Questions about a minibinder for UPF0235 protein GX774_09790

The target is the bacterial UPF0235 protein GX774_09790, or possibly one domain of it: MKRNVHKPADGAATALLRVRVQPRASRSEITGWREGVLQVRLTAPPVEGAANAACTELLADTLKVAKSAITLVAGAKAREKSFRITGLTQAEAERRLNLILG

The starting minibinder, which serves as the first template: SLLERYEREAREIGAAVRRVLREGRLSPEEVVRFLEEVVEEIPSRRLRRRFLSVLLEEVSKGVDREIFERLARLIYEKFLRQ

Computed backbone of the complex, before any changes:
Amino acid sequence: MKRNVHKPADGAATALLRVRVQPRASRSEITGWREGVLQVRLTAPPVEGAANAACTELLADTLKVAKSAITLVAGAKAREKSFRITGLTQAEAERRLNLILG
Amino acid sequence: SLLERYEREAREIGAAVRRVLREGRLSPEEVVRFLEEVVEEIPSRRLRRRFLSVLLEEVSKGVDREIFERLARLIYEKFLRQ
Repeated sequence: MKRNVHKPADGAATALLRVRVQPRASRSEITGWREGVLQVRLTAPPVEGAANAACTELLADTLKVAKSAITLVAGAKAREKSFRITGLTQAEAERRLNLILG
Repeated sequence: SLLERYEREAREIGAAVRRVLREGRLSPEEVVRFLEEVVEEIPSRRLRRRFLSVLLEEVSKGVDREIFERLARLIYEKFLRQ
């Protein structure tokens, strides 16, 4: 069975996001950009695994990608986290995020 | 090994950085900001230097010379200066 994706070489679509997380919020939401960093509120408590999982799920839902397409590359213990997203270009990821921001 | 893991990670992140720089959607400065936490989590200066060297080699494969040189200078100043 062949995948329906193009060749994965240099042309593989990818995006990079730096995210700042505010845990224990009243609702989970992406609230905007500040100096190139995506601002995110999460209902999850400020416990490493919970916040990371909640952030991944929110990003996956917003970007319309599988959770497996989102890799936390740094910031597991920090409020500012670095994610790599596969399957979307930077432009498309930003477009989808900006649509929900209005 | 730990070294091999960091080298593999550097190539993966380097390829992603190359792509976003070619798109013109992130500047070299924004890439360095993305890398701040990544580099901070690398436990030794030797591994940090190797990670960044491999990353830069990967980026060089398809990014305009001026953009690459700016990224390399920023990485040196931010992460590798003594």

All structures and binding outcomes here are computed, not measured.

1. In the binder, Val20 rests against target Leu16 and Gln90, Arg33 hydrogen-bonds with target Arg18 and Glu35, and Glu37 lies against target Ala74 and Gly75. Would a variant with Val20→Thr, Arg33→Gln and Glu37→Phe outcompete the template? No, it is predicted to lose badly. It has no reliable placement on the target, so no single substitution can be blamed.

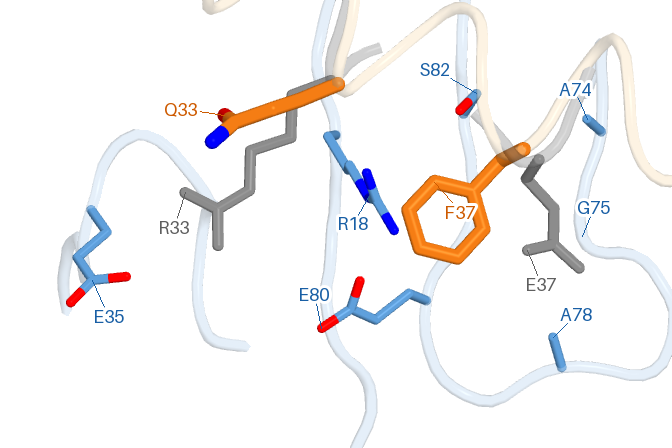
Binder Glu37→Phe and Arg33→Gln with target Arg18, Glu35, Ala74 and Gly75, showing old side chains in gray, new ones in orange and target residues in blue. Throughout, dashed lines are the polar contacts of just the one model drawn; only those that persist from model to model count as bonds in the text.

2. Binder Glu41, in helix 2, touches target Ala74 and hydrogen-bonds to the Gly75 backbone. Is Glu41→Val, together with the charge reversal Arg33→Glu, beneficial, detrimental or neutral? Strongly detrimental, by prediction. No dependable complex emerges. Valine's side chain cannot hydrogen-bond, which may contribute.

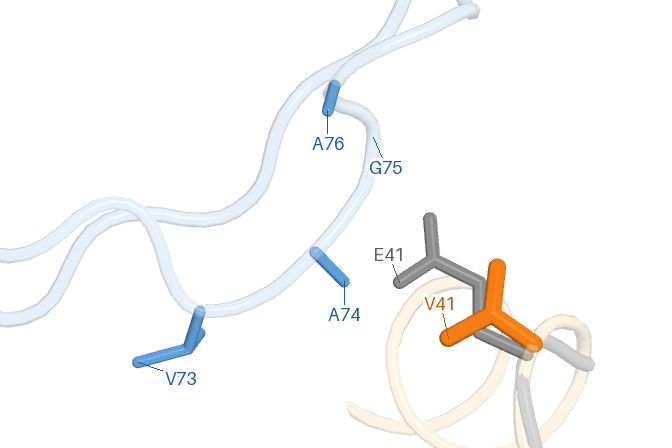
Binder Glu41→Val with target Val73, Ala74, Gly75 and Ala76.

3. Binder Val38 also touches target Ala74. Do Val38→Met, Val20→Leu and Arg33→Glu push affinity up or down? Far down, in the model. The binding position becomes uncertain. Both valines give way to longer side chains, so crowding is one possibility.

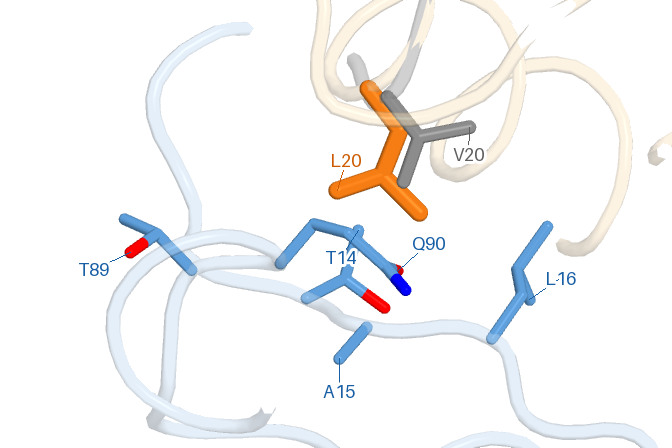
Binder Val20→Leu with target Thr14, Leu16 and Gln90.

4. Binder Arg19, in helix 1, leans on target Thr14, while Glu36 forms a salt bridge with target Arg18. Which binds more tightly, the template or a variant with Arg19→Lys, Glu36→Asp and Glu41→Phe? The template, by a wide predicted margin. The variant finds no convincing fit. The first two substitutions keep their charge but shorten the reach, and phenylalanine cannot supply Glu41's hydrogen bond.

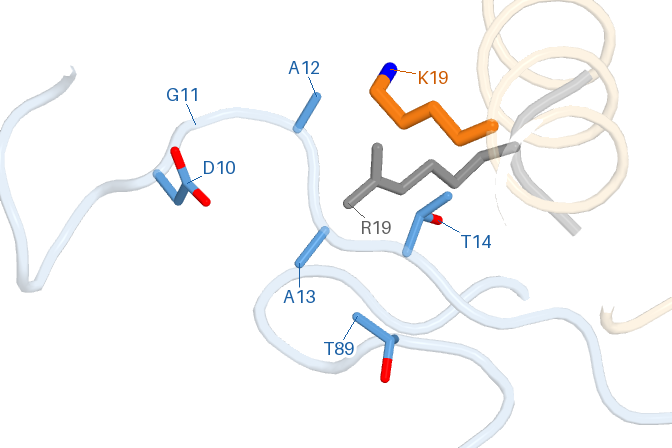
Binder Arg19→Lys with target Asp10, Ala12 and Thr14.

5. The binder's own Arg18 makes no lasting target contact, whereas its Arg33 and Glu36 both engage target Arg18. Are Arg18→Asp, Arg33→Glu and Glu36→Asn likely to make it stickier? No, it is predicted to be less sticky. Its placement is unresolved, though giving up the salt bridge at position 36 could play a part.

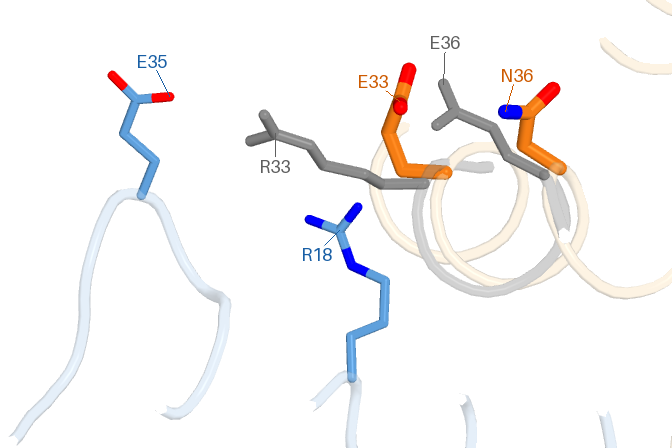
Binder Arg33→Glu and Glu36→Asn with target Arg18 and Glu35.

6. Binder Glu23, late in helix 1, touches target Gln90 and hydrogen-bonds to its backbone. Does Glu23→Asp, with Arg19→Gln and Glu41→Gln, reduce the binder's hold? Yes, the predicted hold is reduced. All three positions stay polar, and without a trustworthy structure the cause remains open.

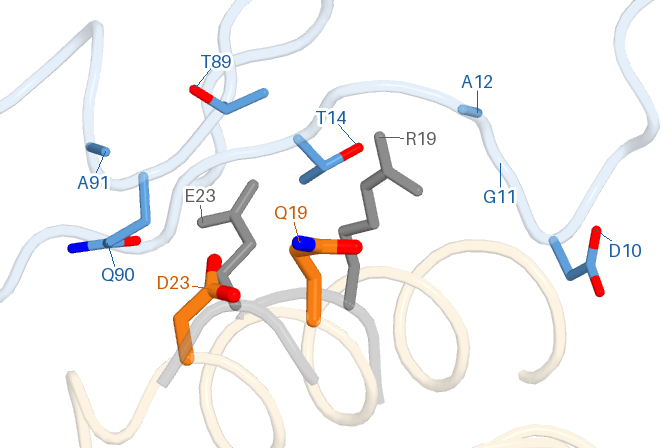
Binder Arg19→Gln and Glu23→Asp with target Thr14, Gln90 and Ala91.

7. Binder Glu9 grazes target Val73, and Leu26, in the loop after helix 1, rests on target Gln90. Would a variant with Glu9→Gln and Leu26→Met outcompete the template? Yes, it is predicted to, and it becomes the new template. Gln9 still only brushes Val73, but Met26 reaches target Leu16. Binder Ile13 gains contact with Val73, and Phe34 with target Arg18. Meanwhile, Arg33 loses its hydrogen bond to that arginine, and Phe34 loses its hydrogen bond to target Ser82 and its contact with Phe83. Flexible methionine may suit the nonpolar surface at Leu16, though neither substitution is tested alone.

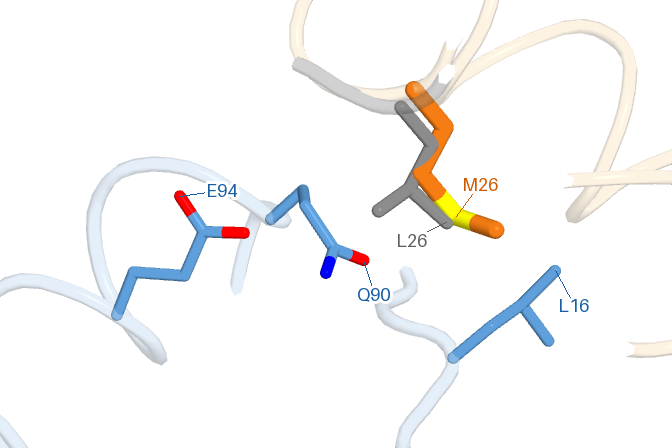
Binder Leu26→Met with target Leu16, Gln90 and Glu94.

8. Binder Arg19 now touches target Ala12 and Thr14 and hydrogen-bonds to the Ala12 backbone, while Glu23 bonds to the backbone of target Gln90 and Ala91. Is the charge swap Arg19→Glu and Glu23→Arg beneficial, detrimental or neutral? The prediction is strongly detrimental. No clear binding arrangement appears. The swap preserves net charge but exchanges a hydrogen-bond donor and an acceptor, which may be unsuitable in this template.

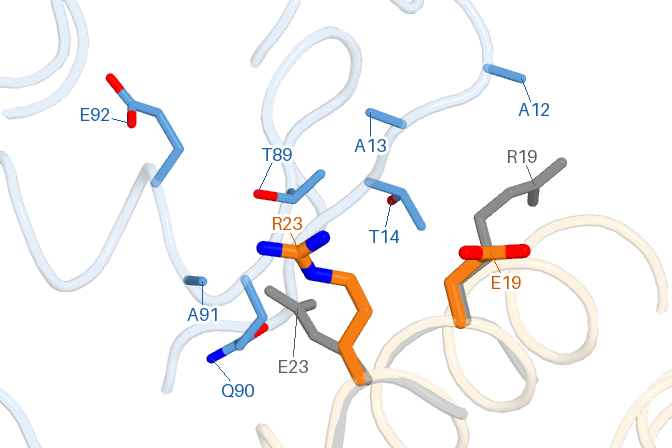
Binder Glu23→Arg and Arg19→Glu with target Ala12, Thr14, Gln90 and Ala91.

9. Binder Arg19, Glu23 and Glu41 each hydrogen-bond to the target's backbone. Do Arg19→Lys, Glu23→Ala and Glu41→Asp push affinity up or down? Predicted affinity goes sharply down. The model cannot settle on a complex. All three side chains shrink, perhaps giving up those bonds with nothing in return.

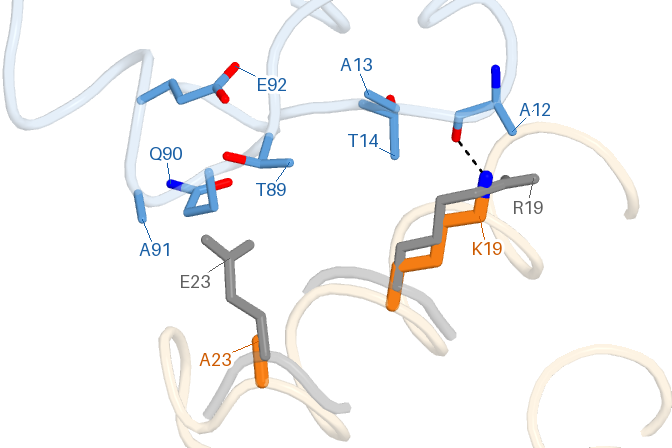
Binder Arg19→Lys and Glu23→Ala with target Ala12, Thr14, Gln90 and Ala91.

10. Binder Glu12 forms a salt bridge with target Arg84, Ala16 nestles against target Thr14, Leu16 and Arg84, and Arg33 sits near the like-charged target Arg18. Which binds more tightly, the template or a variant with Glu12→Gln, Ala16→Gln and Arg33→Gln? The template is expected to, by far. The variant cannot be placed reliably. Plausibly, position 12 needs its charge, or glutamine is too large for alanine's niche.

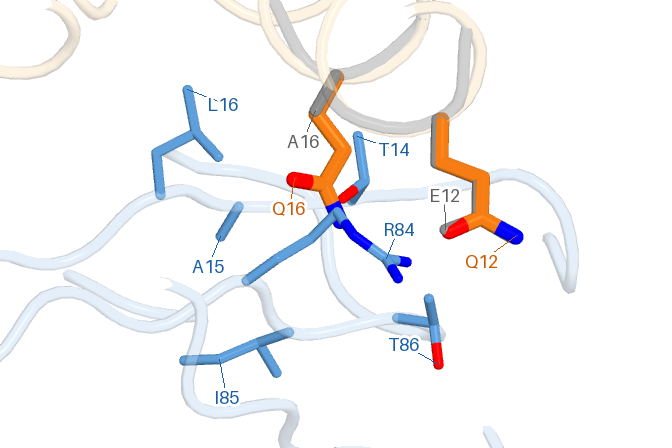
Binder Ala16→Gln and Glu12→Gln with target Thr14, Leu16 and Arg84.

11. Binder Gln9 skims target Val73, Arg19 meets target Ala12 and Thr14, and Val20 touches target Leu16 and Gln90. Are Gln9→Glu, Arg19→Asp and Val20→Leu likely to make the binder stickier? No, it is modelled as much less sticky, with no well-defined position. Leu20 again appears in a weaker variant, which hints at limited room there without proving it.

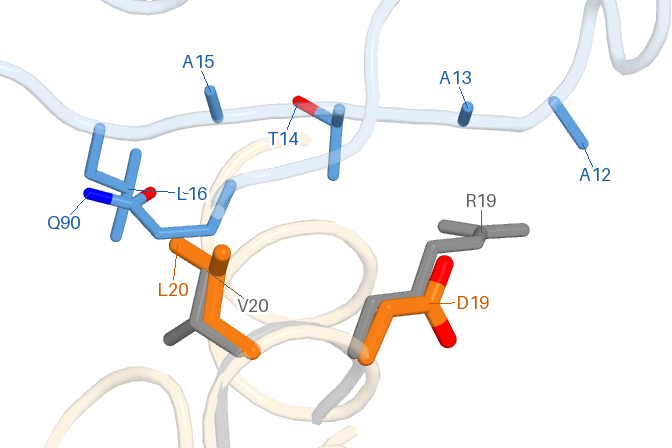
Binder Val20→Leu and Arg19→Asp with target Ala12, Thr14, Leu16 and Gln90.

12. Binder Arg25 lies against target Gln90 and Ala91, as Glu23 bonds to their backbone, and it forms a salt bridge with target Glu94. Do Glu23→Asn and Arg25→Tyr reduce the hold? Yes, the predicted hold is greatly reduced. The binder docks differently: Asn23 has no lasting partner, while Tyr25 meets target Arg18 and Val37 and makes a backbone hydrogen bond with the former. These contacts apparently cannot replace the original arrangement.

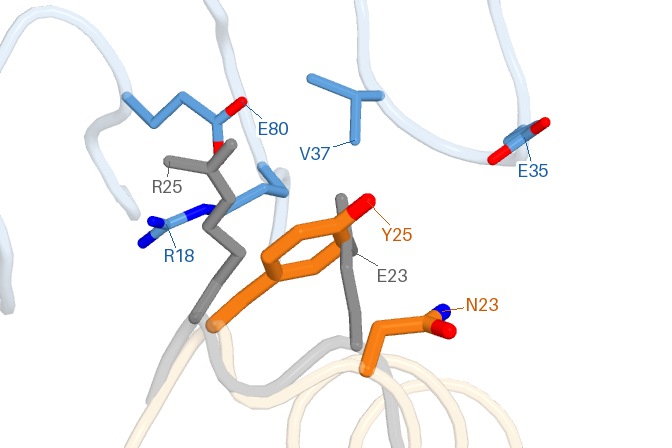
Binder Arg25→Tyr and Glu23→Asn with target Arg18, Glu35, Val37 and Glu80.

13. Binder Arg8 has no steady partner, Arg19 bonds to target Ala12, and Arg25 pairs with target Glu94. Would a variant with Arg8→Glu, Arg19→Glu and Arg25→Gln outcompete the template? Yes, by a large predicted margin, and it becomes the template. Glu8 remains unengaged. Glu19 still touches Ala12 and Thr14 without the hydrogen bond, and Gln25 still touches Gln90 and Ala91 without the salt bridge. These contacts do not explain the gain. A less positive binder might suit this arginine-rich target, but Arg19→Glu also featured in the much weaker variant 8, so context matters.

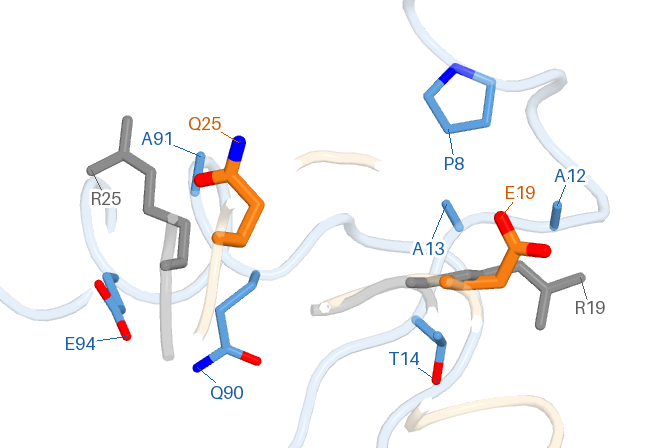
Binder Arg19→Glu and Arg25→Gln with target Ala12, Thr14, Gln90, Ala91 and Glu94.

14. Binder Ala10, in helix 1, makes no regular target contact, and Glu37 now sits near the like-charged target Glu80. Are Ala10→Gly and Glu37→Lys beneficial, detrimental or neutral? Strongly detrimental, as computed. The binder adopts another orientation, with Gly10 unengaged and Lys37 touching target Gly36 and forming a salt bridge with Glu94. Glycine tends to loosen helices, which could contribute.

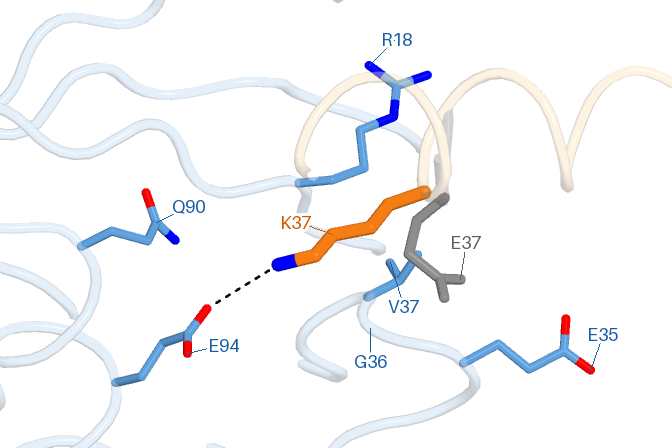
Binder Glu37→Lys with target Gly36, Val37 and Glu94.

15. Binder Glu19 rests on target Ala12 and Thr14, and Glu23 no longer has a steady partner. Do Glu19→Lys and Glu23→Asn push affinity up or down? Steeply down, the model suggests, and it offers no credible placement. The added net positive charge may matter, as may asparagine's modest tendency to form helices.

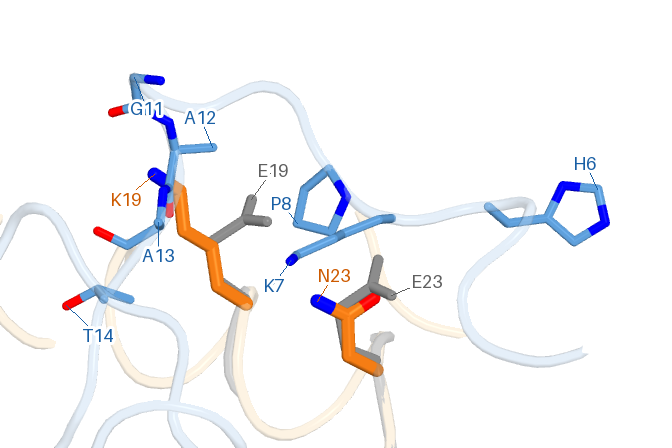
Binder Glu23→Asn and Glu19→Lys with target Pro8, Ala12 and Thr14.

16. Binder Gln9 is at the edge of target Val73, Glu37 is near target Glu80, and Glu69, in helix 4, has no lasting target contact. Which binds more tightly, the template or a variant with Gln9→Lys, Glu37→Lys and Glu69→Arg? The template, with a large predicted lead. The variant's position is undetermined. All three substitutions add positive charge, perhaps too much in total.

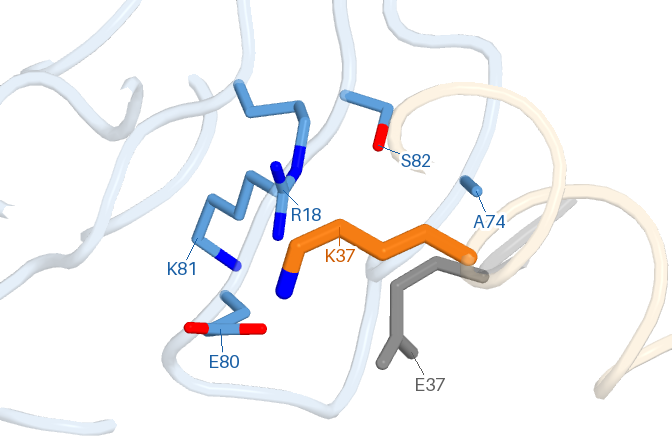
Binder Glu37→Lys with target Arg18, Ala74, Glu80 and Lys81.

17. Binder Glu23 and Arg81 both lack steady partners, and Glu37 still neighbors target Glu80. Are Glu23→Arg, Glu37→Lys and Arg81→Ala likely to make the binder stickier? Yes, it is predicted to be stickier, and this variant becomes the template. Arg23 touches target Thr89, Lys37 lies against target Ala74, and Ala81 stays unengaged. Binder Gln25 gains hydrogen bonds to the backbone of target Gln90 and Ala91. Those bonds and relief of the repulsion near Glu80 may help. Yet Arg23 and Lys37 both appear in earlier, much weaker variants, so the benefit seems to depend on the combination.

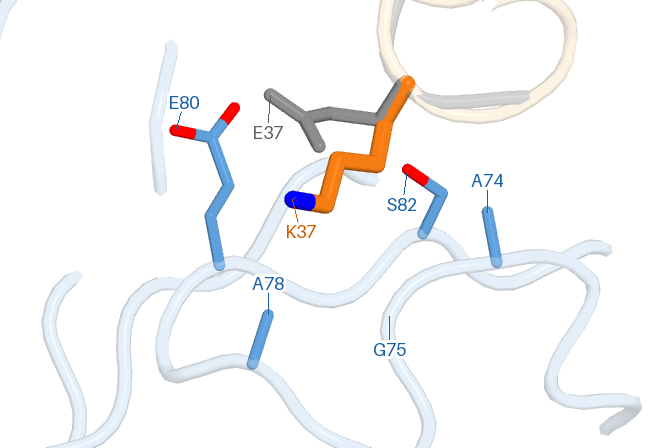
Binder Glu37→Lys with target Ala74, Gly75 and Glu80.

18. Binder Gln9 now hydrogen-bonds to the backbone of target Val73, the binder's Arg18 is unengaged, and its Arg22 brushes target Asp10. Do Gln9→Lys, Arg18→Met and Arg22→Ser reduce the hold? Yes, the modelled hold is weaker. Lys9 keeps the hydrogen bond and also presses against Val73, while Met18 and Ser22 make no lasting contact. Only a faint contact disappears, so the interface offers little explanation.

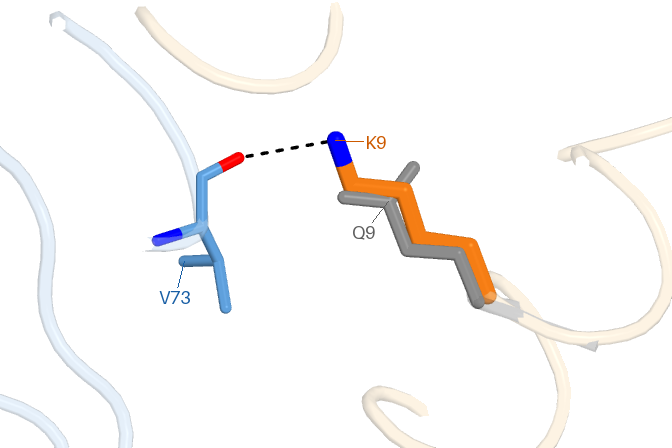
Binder Gln9→Lys with target Val73.

19. Binder Glu12 pairs with target Arg84, Arg33 stays near target Arg18, and Lys37 rests on target Ala74. Would a variant with Glu12→Gln, Arg33→Ile and Lys37→Ser outcompete the template? No, it is predicted to lose heavily. The binder shifts, leaving only glancing contacts: Gln12 with Arg84, Ile33 with Arg18, and Ser37 with Arg18 and Ala74. Binder Glu19 and Arg23 also lose their partners. The missing salt bridge is a plausible cause, since both variants carrying Gln12 fare badly, though both also replace Arg33.

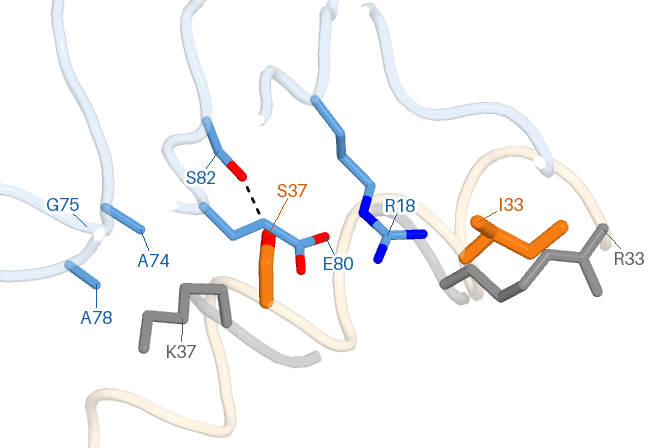
Binder Lys37→Ser and Arg33→Ile with target Arg18, Ala74 and Glu80.

The best design is variant 17, which is predicted to bind far better than the start and has a confidently modelled interface. It carries Arg8→Glu, Glu9→Gln, Arg19→Glu, Glu23→Arg, Arg25→Gln, Leu26→Met, Glu37→Lys and Arg81→Ala.

Its sequence: SLLERYEEQAREIGAAVREVLRRGQMSPEEVVRFLEKVVEEIPSRRLRRRFLSVLLEEVSKGVDREIFERLARLIYEKFLAQ

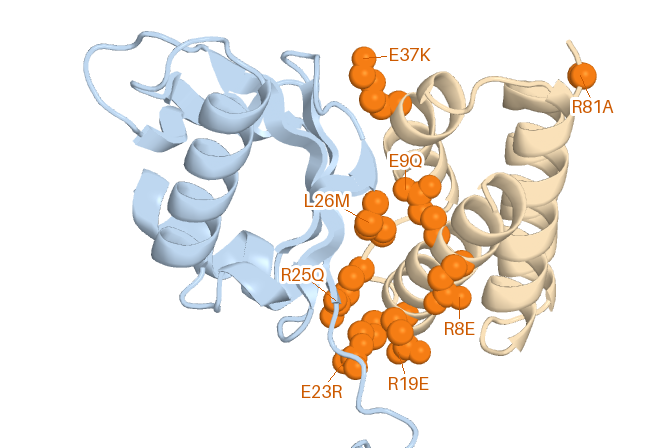
The final complex, with the target in pale blue, the binder in pale orange and side chains that differ from the start as orange spheres.

What does this target want from a binder? The predictions favor nonpolar side chains against its strands. Binder Phe34, which is never varied, touches target Leu16, Leu17, Arg18, Val73, Ser82 and Phe83. Around it, the binder places Ile13 on Val73, a small Ala16 and Val20 by Thr14, a flexible Met26 on Leu16 and Gln90, and Val38 on Ala74.

Among polar positions, the predictions favor an acidic binder Glu12 opposite target Arg84, and side chains that can hydrogen-bond to the target's backbone: Gln9 to Val73, Gln25 to Gln90 and Ala91, and Glu41 to Gly75. The long side chains of binder Glu19, Arg23 and Lys37 rest on target Thr14, Thr89 and Ala74 respectively, but are favored only in some combinations.

The predictions argue against enlarging binder positions 16, 20 and 38, neutralizing Glu12, putting glycine into helix 1, or replacing Glu41. Every variant that replaces binder Arg33 is also predicted to be weaker, despite its like-charged neighbor, target Arg18. Because substitutions always come in groups, each of these preferences remains an inference.